The target was a metallo-hydrolase of the metallo-β-lactamase (MBL) fold from Pseudomonadota, possibly a single domain of a larger protein. Its binding site was broad, taking in the N-terminal strand and neighboring helix, a sheet surface rich in aromatic residues, and several loops bordered by charged side chains.

Target sequence: MLFYNTGNEGDLQHMSDHGGVAYQLLTHRDEAGPSQARIRDRFGCKLGCSAIEAPFVAKHGKPDLEFGADDDRIEDIDIVHTPGHTDGSVCFFYRSPHGQSYLFSGDTIFQWNGKWSTFVLSSFGGSKAALAESLTRLRAWSPDIVLSSGFVGEVAYREVTREDWTAALDERIARLGGSS

The starting minibinder, 74 residues long: SSRARRDGIVVESDDGNAAERLDFVLRRRRLRGSPHRREILIPEPGIDILAVSFFASSTPVRDPYQYIPPRRRR

Every structure and every effect on binding described here came from computation, and none from experiment. Each mutant was made from, and compared with, the best design up to that point, called the working design. All edits refer to binder residues.

## Mutant 1: D14F/G33H

Taken as a pair, D14F/G33H appeared to disfavor predicted binding. The binder's loop residue D14 had formed a salt bridge with target K128. Phenylalanine gave this up while reaching target F119 and V120, and in another loop the new histidine met target N5 and A32. The added contact may not have repaid the lost charge pair, although either edit could have been responsible.

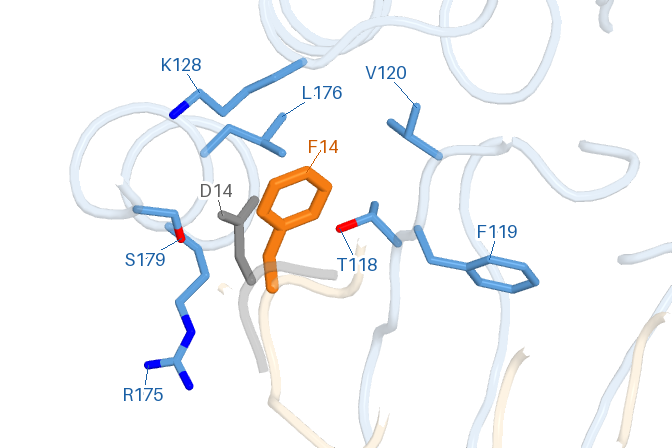
D14F, with the old side chain in gray, the new one in orange, and target residues including F119, V120, K128 and R175 in blue. Only one of the repeated predictions is pictured each time, with dashes for its possible hydrogen bonds; a bond that most other predictions lack is treated as absent in the text.

## Mutant 2: R32P/S53F

The computed annotation for R32P/S53F was affinity-reducing. The binder's R32 had tied its loop to the backbone of target G7, D30 and A32. Proline, which has no hydrogen-bond donor, kept none of these links. In strand 4, S53 had hydrogen-bonded to target S148, whereas F53 lay in a shifted pose beside target M1 and F3, the former partners of binder L50. Both the released loop and the displaced strand were plausible costs.

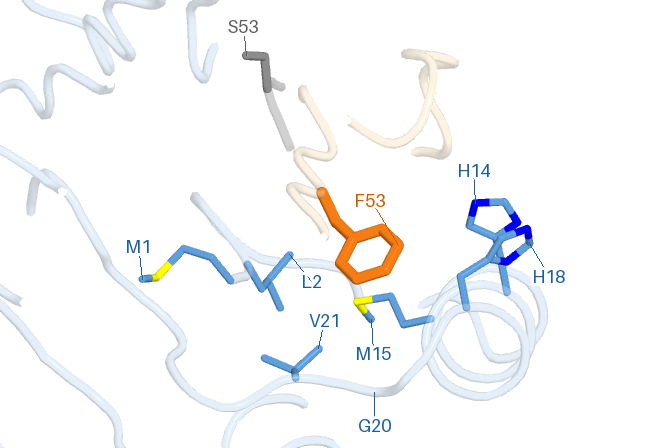
S53F near target M1, H14, M15 and H18, with the old binder laid onto the new pose.

## Mutant 3: R28K/A51F

For R28K/A51F, the model returned impaired binding to the target. In the binder's helix, lysine preserved the salt bridge to target D107 but lacked arginine's hydrogen bond to S149. In strand 4, the small A51 had rested against target Y4 and F104. F51 instead paired with target M1 and F3 and lay among L2, M15 and H18, suggesting that the strand had slipped to accommodate the ring.

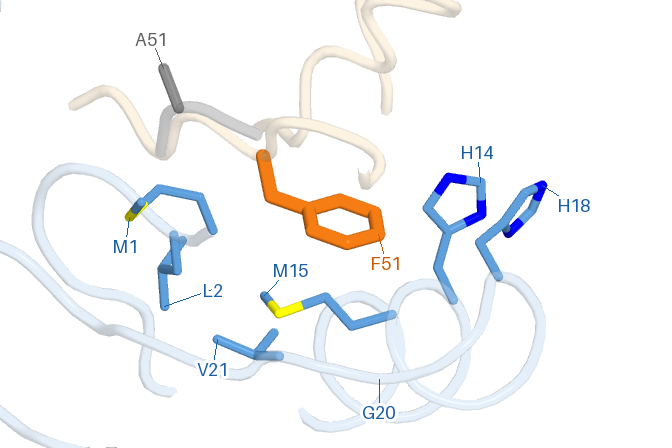
A51F near target L2, M15, H18 and V21, with the old binder laid onto the new pose.

## Mutant 4: E12H/E44N

Together, E12H/E44N appeared to disfavor predicted binding strongly. The binder's E12, in strand 2, had hydrogen-bonded to target V120 and S122, while E44, in strand 3, had touched target Y94 and bonded to S96. The mutant could not be placed reliably on the target, so its contacts offered no explanation.

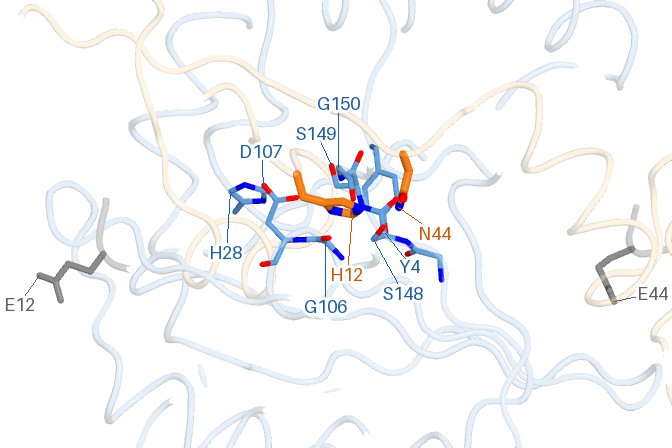
E12H/E44N laid onto the earlier design's pose, with target residues including Y4, H28, D107 and S149.

## Mutant 5: S1D/L50D

S1D/L50D was annotated as affinity-reducing in the prediction. The binder's terminal serine had only grazed the target, and its replacement found no lasting partner. L50, however, had paired its backbone with target M1 and F3. With aspartate there, the pairing disappeared and the binder adopted a different pose. Aspartate is charged and a poor strand former, which made position 50 the likelier source of the loss.

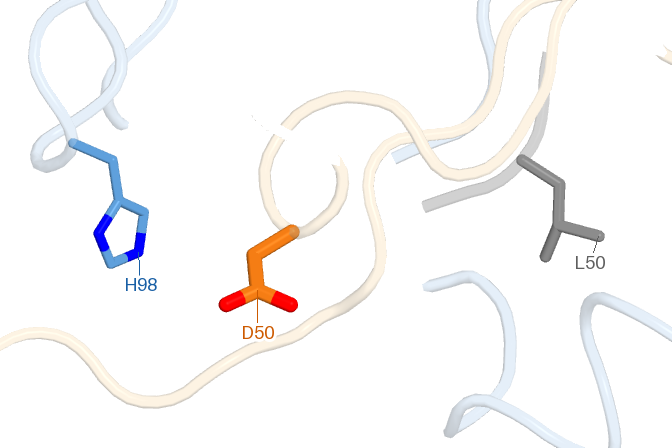
L50D and target H98, with the old binder laid onto the new pose.

## Mutant 6: L50F/F55L

The model output for L50F/F55L was improved binding, and this mutant became the working design. F50 retained the backbone pairing with target M1 and F3 and added side-chain contact with L2, M15 and H18. Farther along strand 4, L55 still touched target F151 but no longer reached V152 or G153. The gain probably came from a ring filling the largely nonpolar patch between the target's first strand and helix, though the edits were not tested separately.

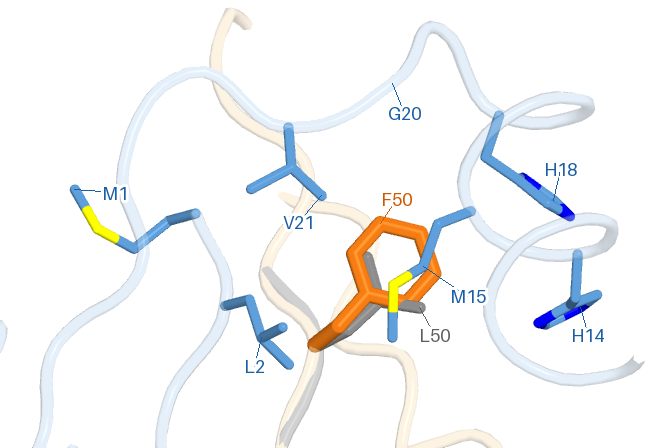
L50F beside target M1, L2, M15 and H18.

## Mutant 7: V11M/I49E

In combination, V11M/I49E appeared to disfavor modelled binding. Methionine in strand 2 kept valine's contact with target F119 and extended to L121. In strand 4, I49 had nestled among target F3, Y94 and F104, but glutamate made no consistent contact and the pose shifted. That aromatic cluster presumably offered a carboxylate little in exchange for the water it would have to shed.

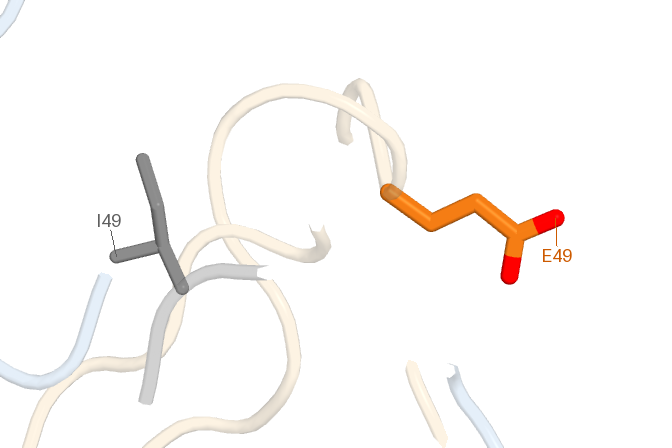
I49E, with the old binder laid onto the new pose and no target residue close enough to be drawn.

## Mutant 8: E20L/I40W

The prediction classed E20L/I40W as affinity-reducing. Helix position 20 touched target W112 with either side chain. In strand 3, tryptophan kept isoleucine's contacts with target L147 and A156 and added V155 and Y157. Elsewhere, the salt bridges from binder D14 to target K128 and from binder D15 to target R172 were lost. These distant changes may have outweighed the extra packing, since the local contacts did not explain the decline.

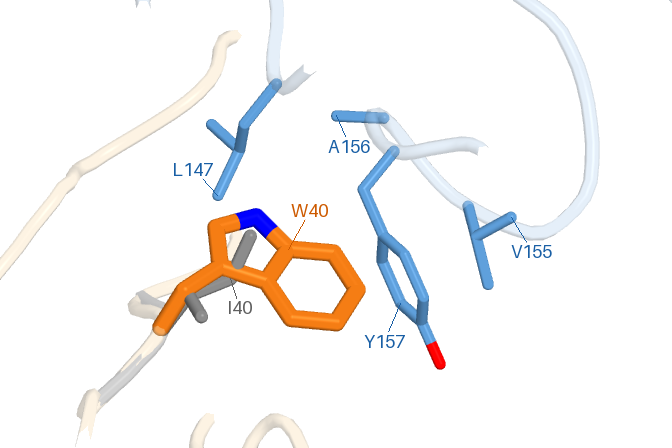
I40W against target L147, V155, A156 and Y157.

## Mutant 9: D48T

For D48T, the model reported improved binding, and the edit was carried forward. Both residues made the same backbone pairing between strand 4 and target M1. New contacts arose elsewhere, between binder E39 and target M15 and between binder R73 and target G99. Threonine's β-branched side chain favors an extended backbone and may have steadied the strand, but nothing in its own contacts accounted for the gain.

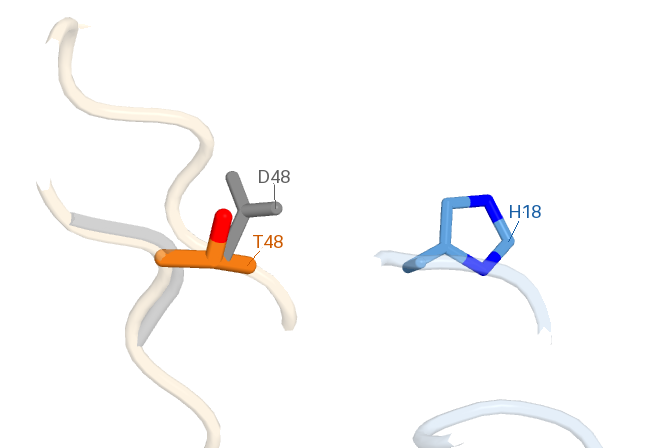
D48T beside target H18.

## Mutant 10: E12I/I68K

Taken together, E12I/I68K appeared to weigh heavily against predicted binding. Isoleucine could not supply the side-chain hydrogen bond that binder E12 had made to target S122. Lysine put a charge where the binder's loop residue I68 had lain against target I145 and Y157. Either change could have mattered, and no dependable pose emerged to distinguish them.

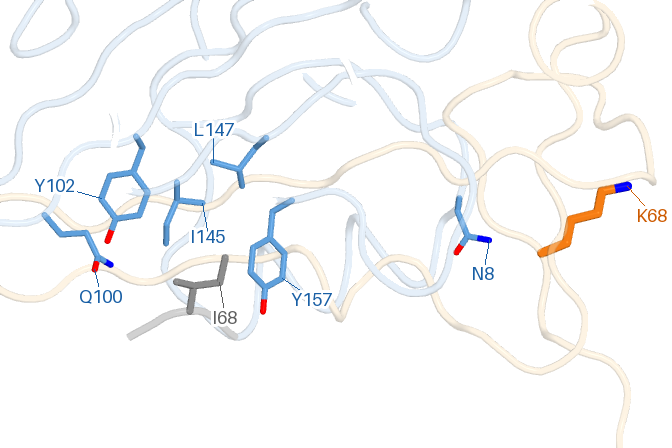
I68K laid onto the earlier design's pose, near target Y102, I145 and Y157.

## Mutant 11: R21L/P43K

The computed annotation for R21L/P43K was affinity-enhancing, and both edits entered the working design. In the binder's helix, leucine gave up arginine's hydrogen bond to target S117, kept contact with W112 and F119, and added F110. A compact nonpolar side chain plausibly suited these rings better. K43 only brushed target H18, but removing a proline from strand 3 could also have helped.

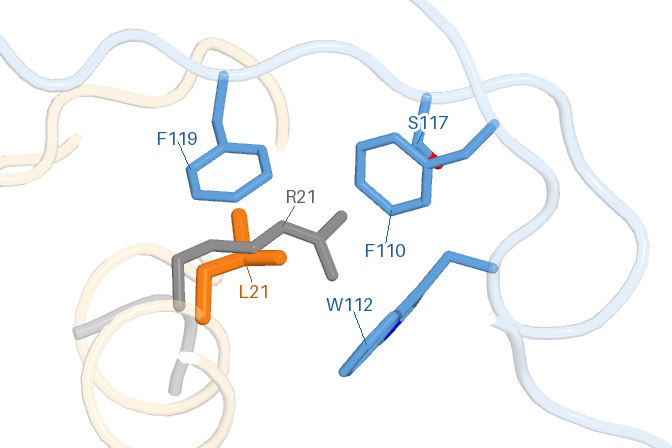
R21L among target F110, W112, S117 and F119.

## Mutant 12: E12V/F50W

With E12V/F50W, modelled binding was essentially unaltered, and the working design stayed as it was. Binder V12 kept the backbone pairing with target V120 but lost the hydrogen bond to S122. W50 occupied much the same patch as phenylalanine, gaining target H14 and losing V21. Both edits may have been tolerated, or their effects may have cancelled.

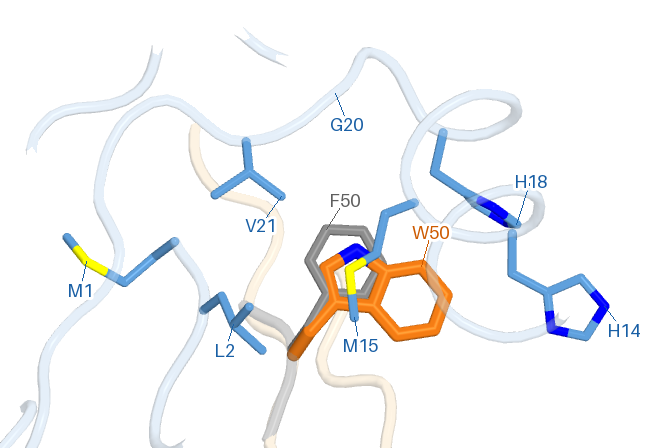
F50W beside target L2, H14, M15, H18 and V21.

## Mutant 13: I42Q

Taken on its own, I42Q appeared to disfavor predicted binding sharply. This strand 3 isoleucine had rested on target Y102. Glutamine maintained the contact and even added a hydrogen bond, while the salt bridge between binder R28 and target D30 was lost farther away. The likely lesson was that one hydrogen bond could not compensate for putting a polar amide on a surface suited to hydrocarbon.

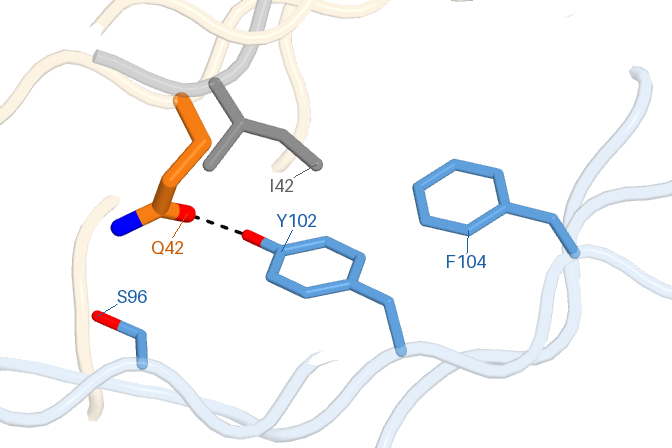
I42Q near target S96, Y102 and F104.

## Mutant 14: F24D/P35G

F24D/P35G was predicted to be affinity-enhancing and became the working design. In the binder's helix, aspartate stayed against target W112 and exchanged contact with G150 for F151, which did not readily explain a gain. Loop residue G35 scarcely reached target N8, but its neighbor S34 acquired a backbone hydrogen bond to that residue. Glycine may have let the loop settle where proline could not, although neither edit could be credited alone.

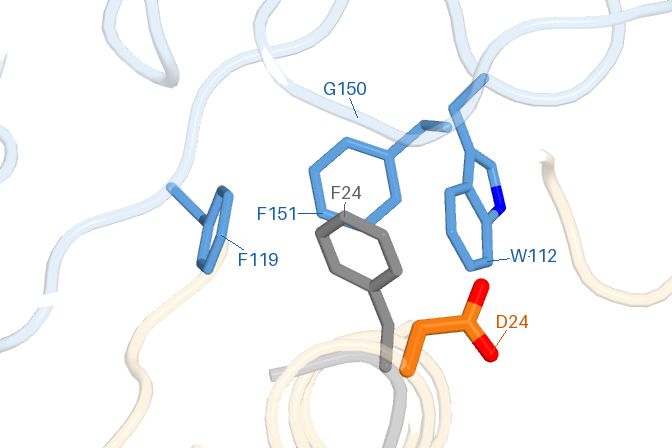
F24D near target W112, F119, G150 and F151.

## Mutant 15: E12I/F50G

The model output for E12I/F50G was severely impaired binding. Both binder positions kept their backbone pairing. I12 lost the hydrogen bond to target S122 and touched K128, while G50 lost all of the ring's packing against target L2, M15, H18 and V21. The vacated patch and glycine's flexibility were plausible causes, but E12I had also been present in another steep decline and could have contributed.

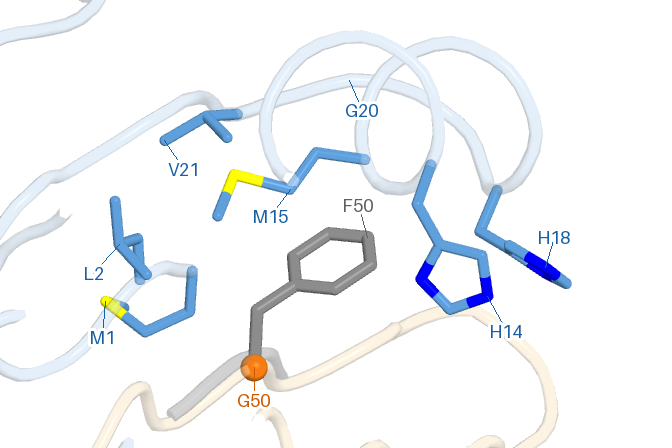
F50G beside target L2, M15, H18 and V21.

## The resulting design

The best design overall was mutant 14, which carried R21L/F24D/P35G/P43K/D48T/L50F/F55L. It was predicted to bind far better than the start, and its interface was modelled with confidence.

Final sequence: SSRARRDGIVVESDDGNAAELLDDVLRRRRLRGSGHRREILIKEPGITIFAVSFLASSTPVRDPYQYIPPRRRR

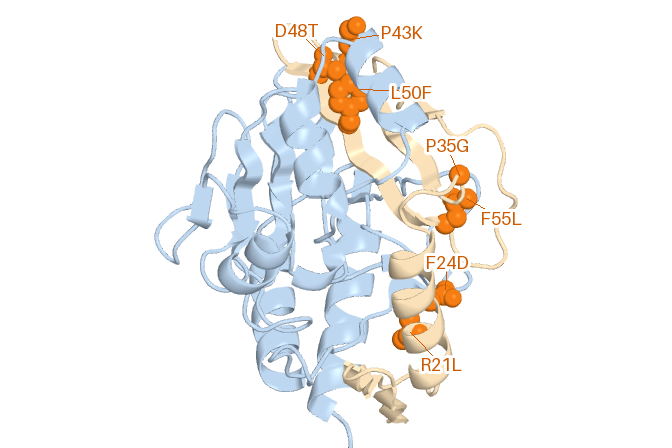
The whole final complex, with the target in pale blue, the binder in pale orange, and side chains that differ from the start as orange spheres.

## What the predictions favored

The predictions favored a binder that paired backbone to backbone with the target and supported that pairing with well-fitted nonpolar side chains. Strand 4 ran along target M1 and F3, with threonine preferred to aspartate at position 48, isoleucine at 49 facing target F3, Y94 and F104, and an aromatic ring at 50 covering target L2, M15 and H18. The clearest single-edit case for a nonpolar residue was binder I42, against target Y102. The best design also placed L21 among target F110, W112 and F119, and I68 against target I145 and Y157.

Polar contacts surrounded this core. Binder E12 bonded to target S122, although valine was tolerated there alongside F50W. The binder's acidic D14 and D15 met target K128, R172 and R175, and its basic R28 met target D30 and D107, while binder R32 held a loop against the target's backbone.

The predictions disfavored glutamine at binder position 42. They also disfavored mutants with a charge at 49, 50 or 68, glycine at 50, proline at 32, histidine or isoleucine at 12, or a large ring at 14, 40, 51 or 53, though each of those cautions rested on paired edits. Added bulk fared best where it filled a nonpolar patch and left the existing strand pairing and salt bridges in place.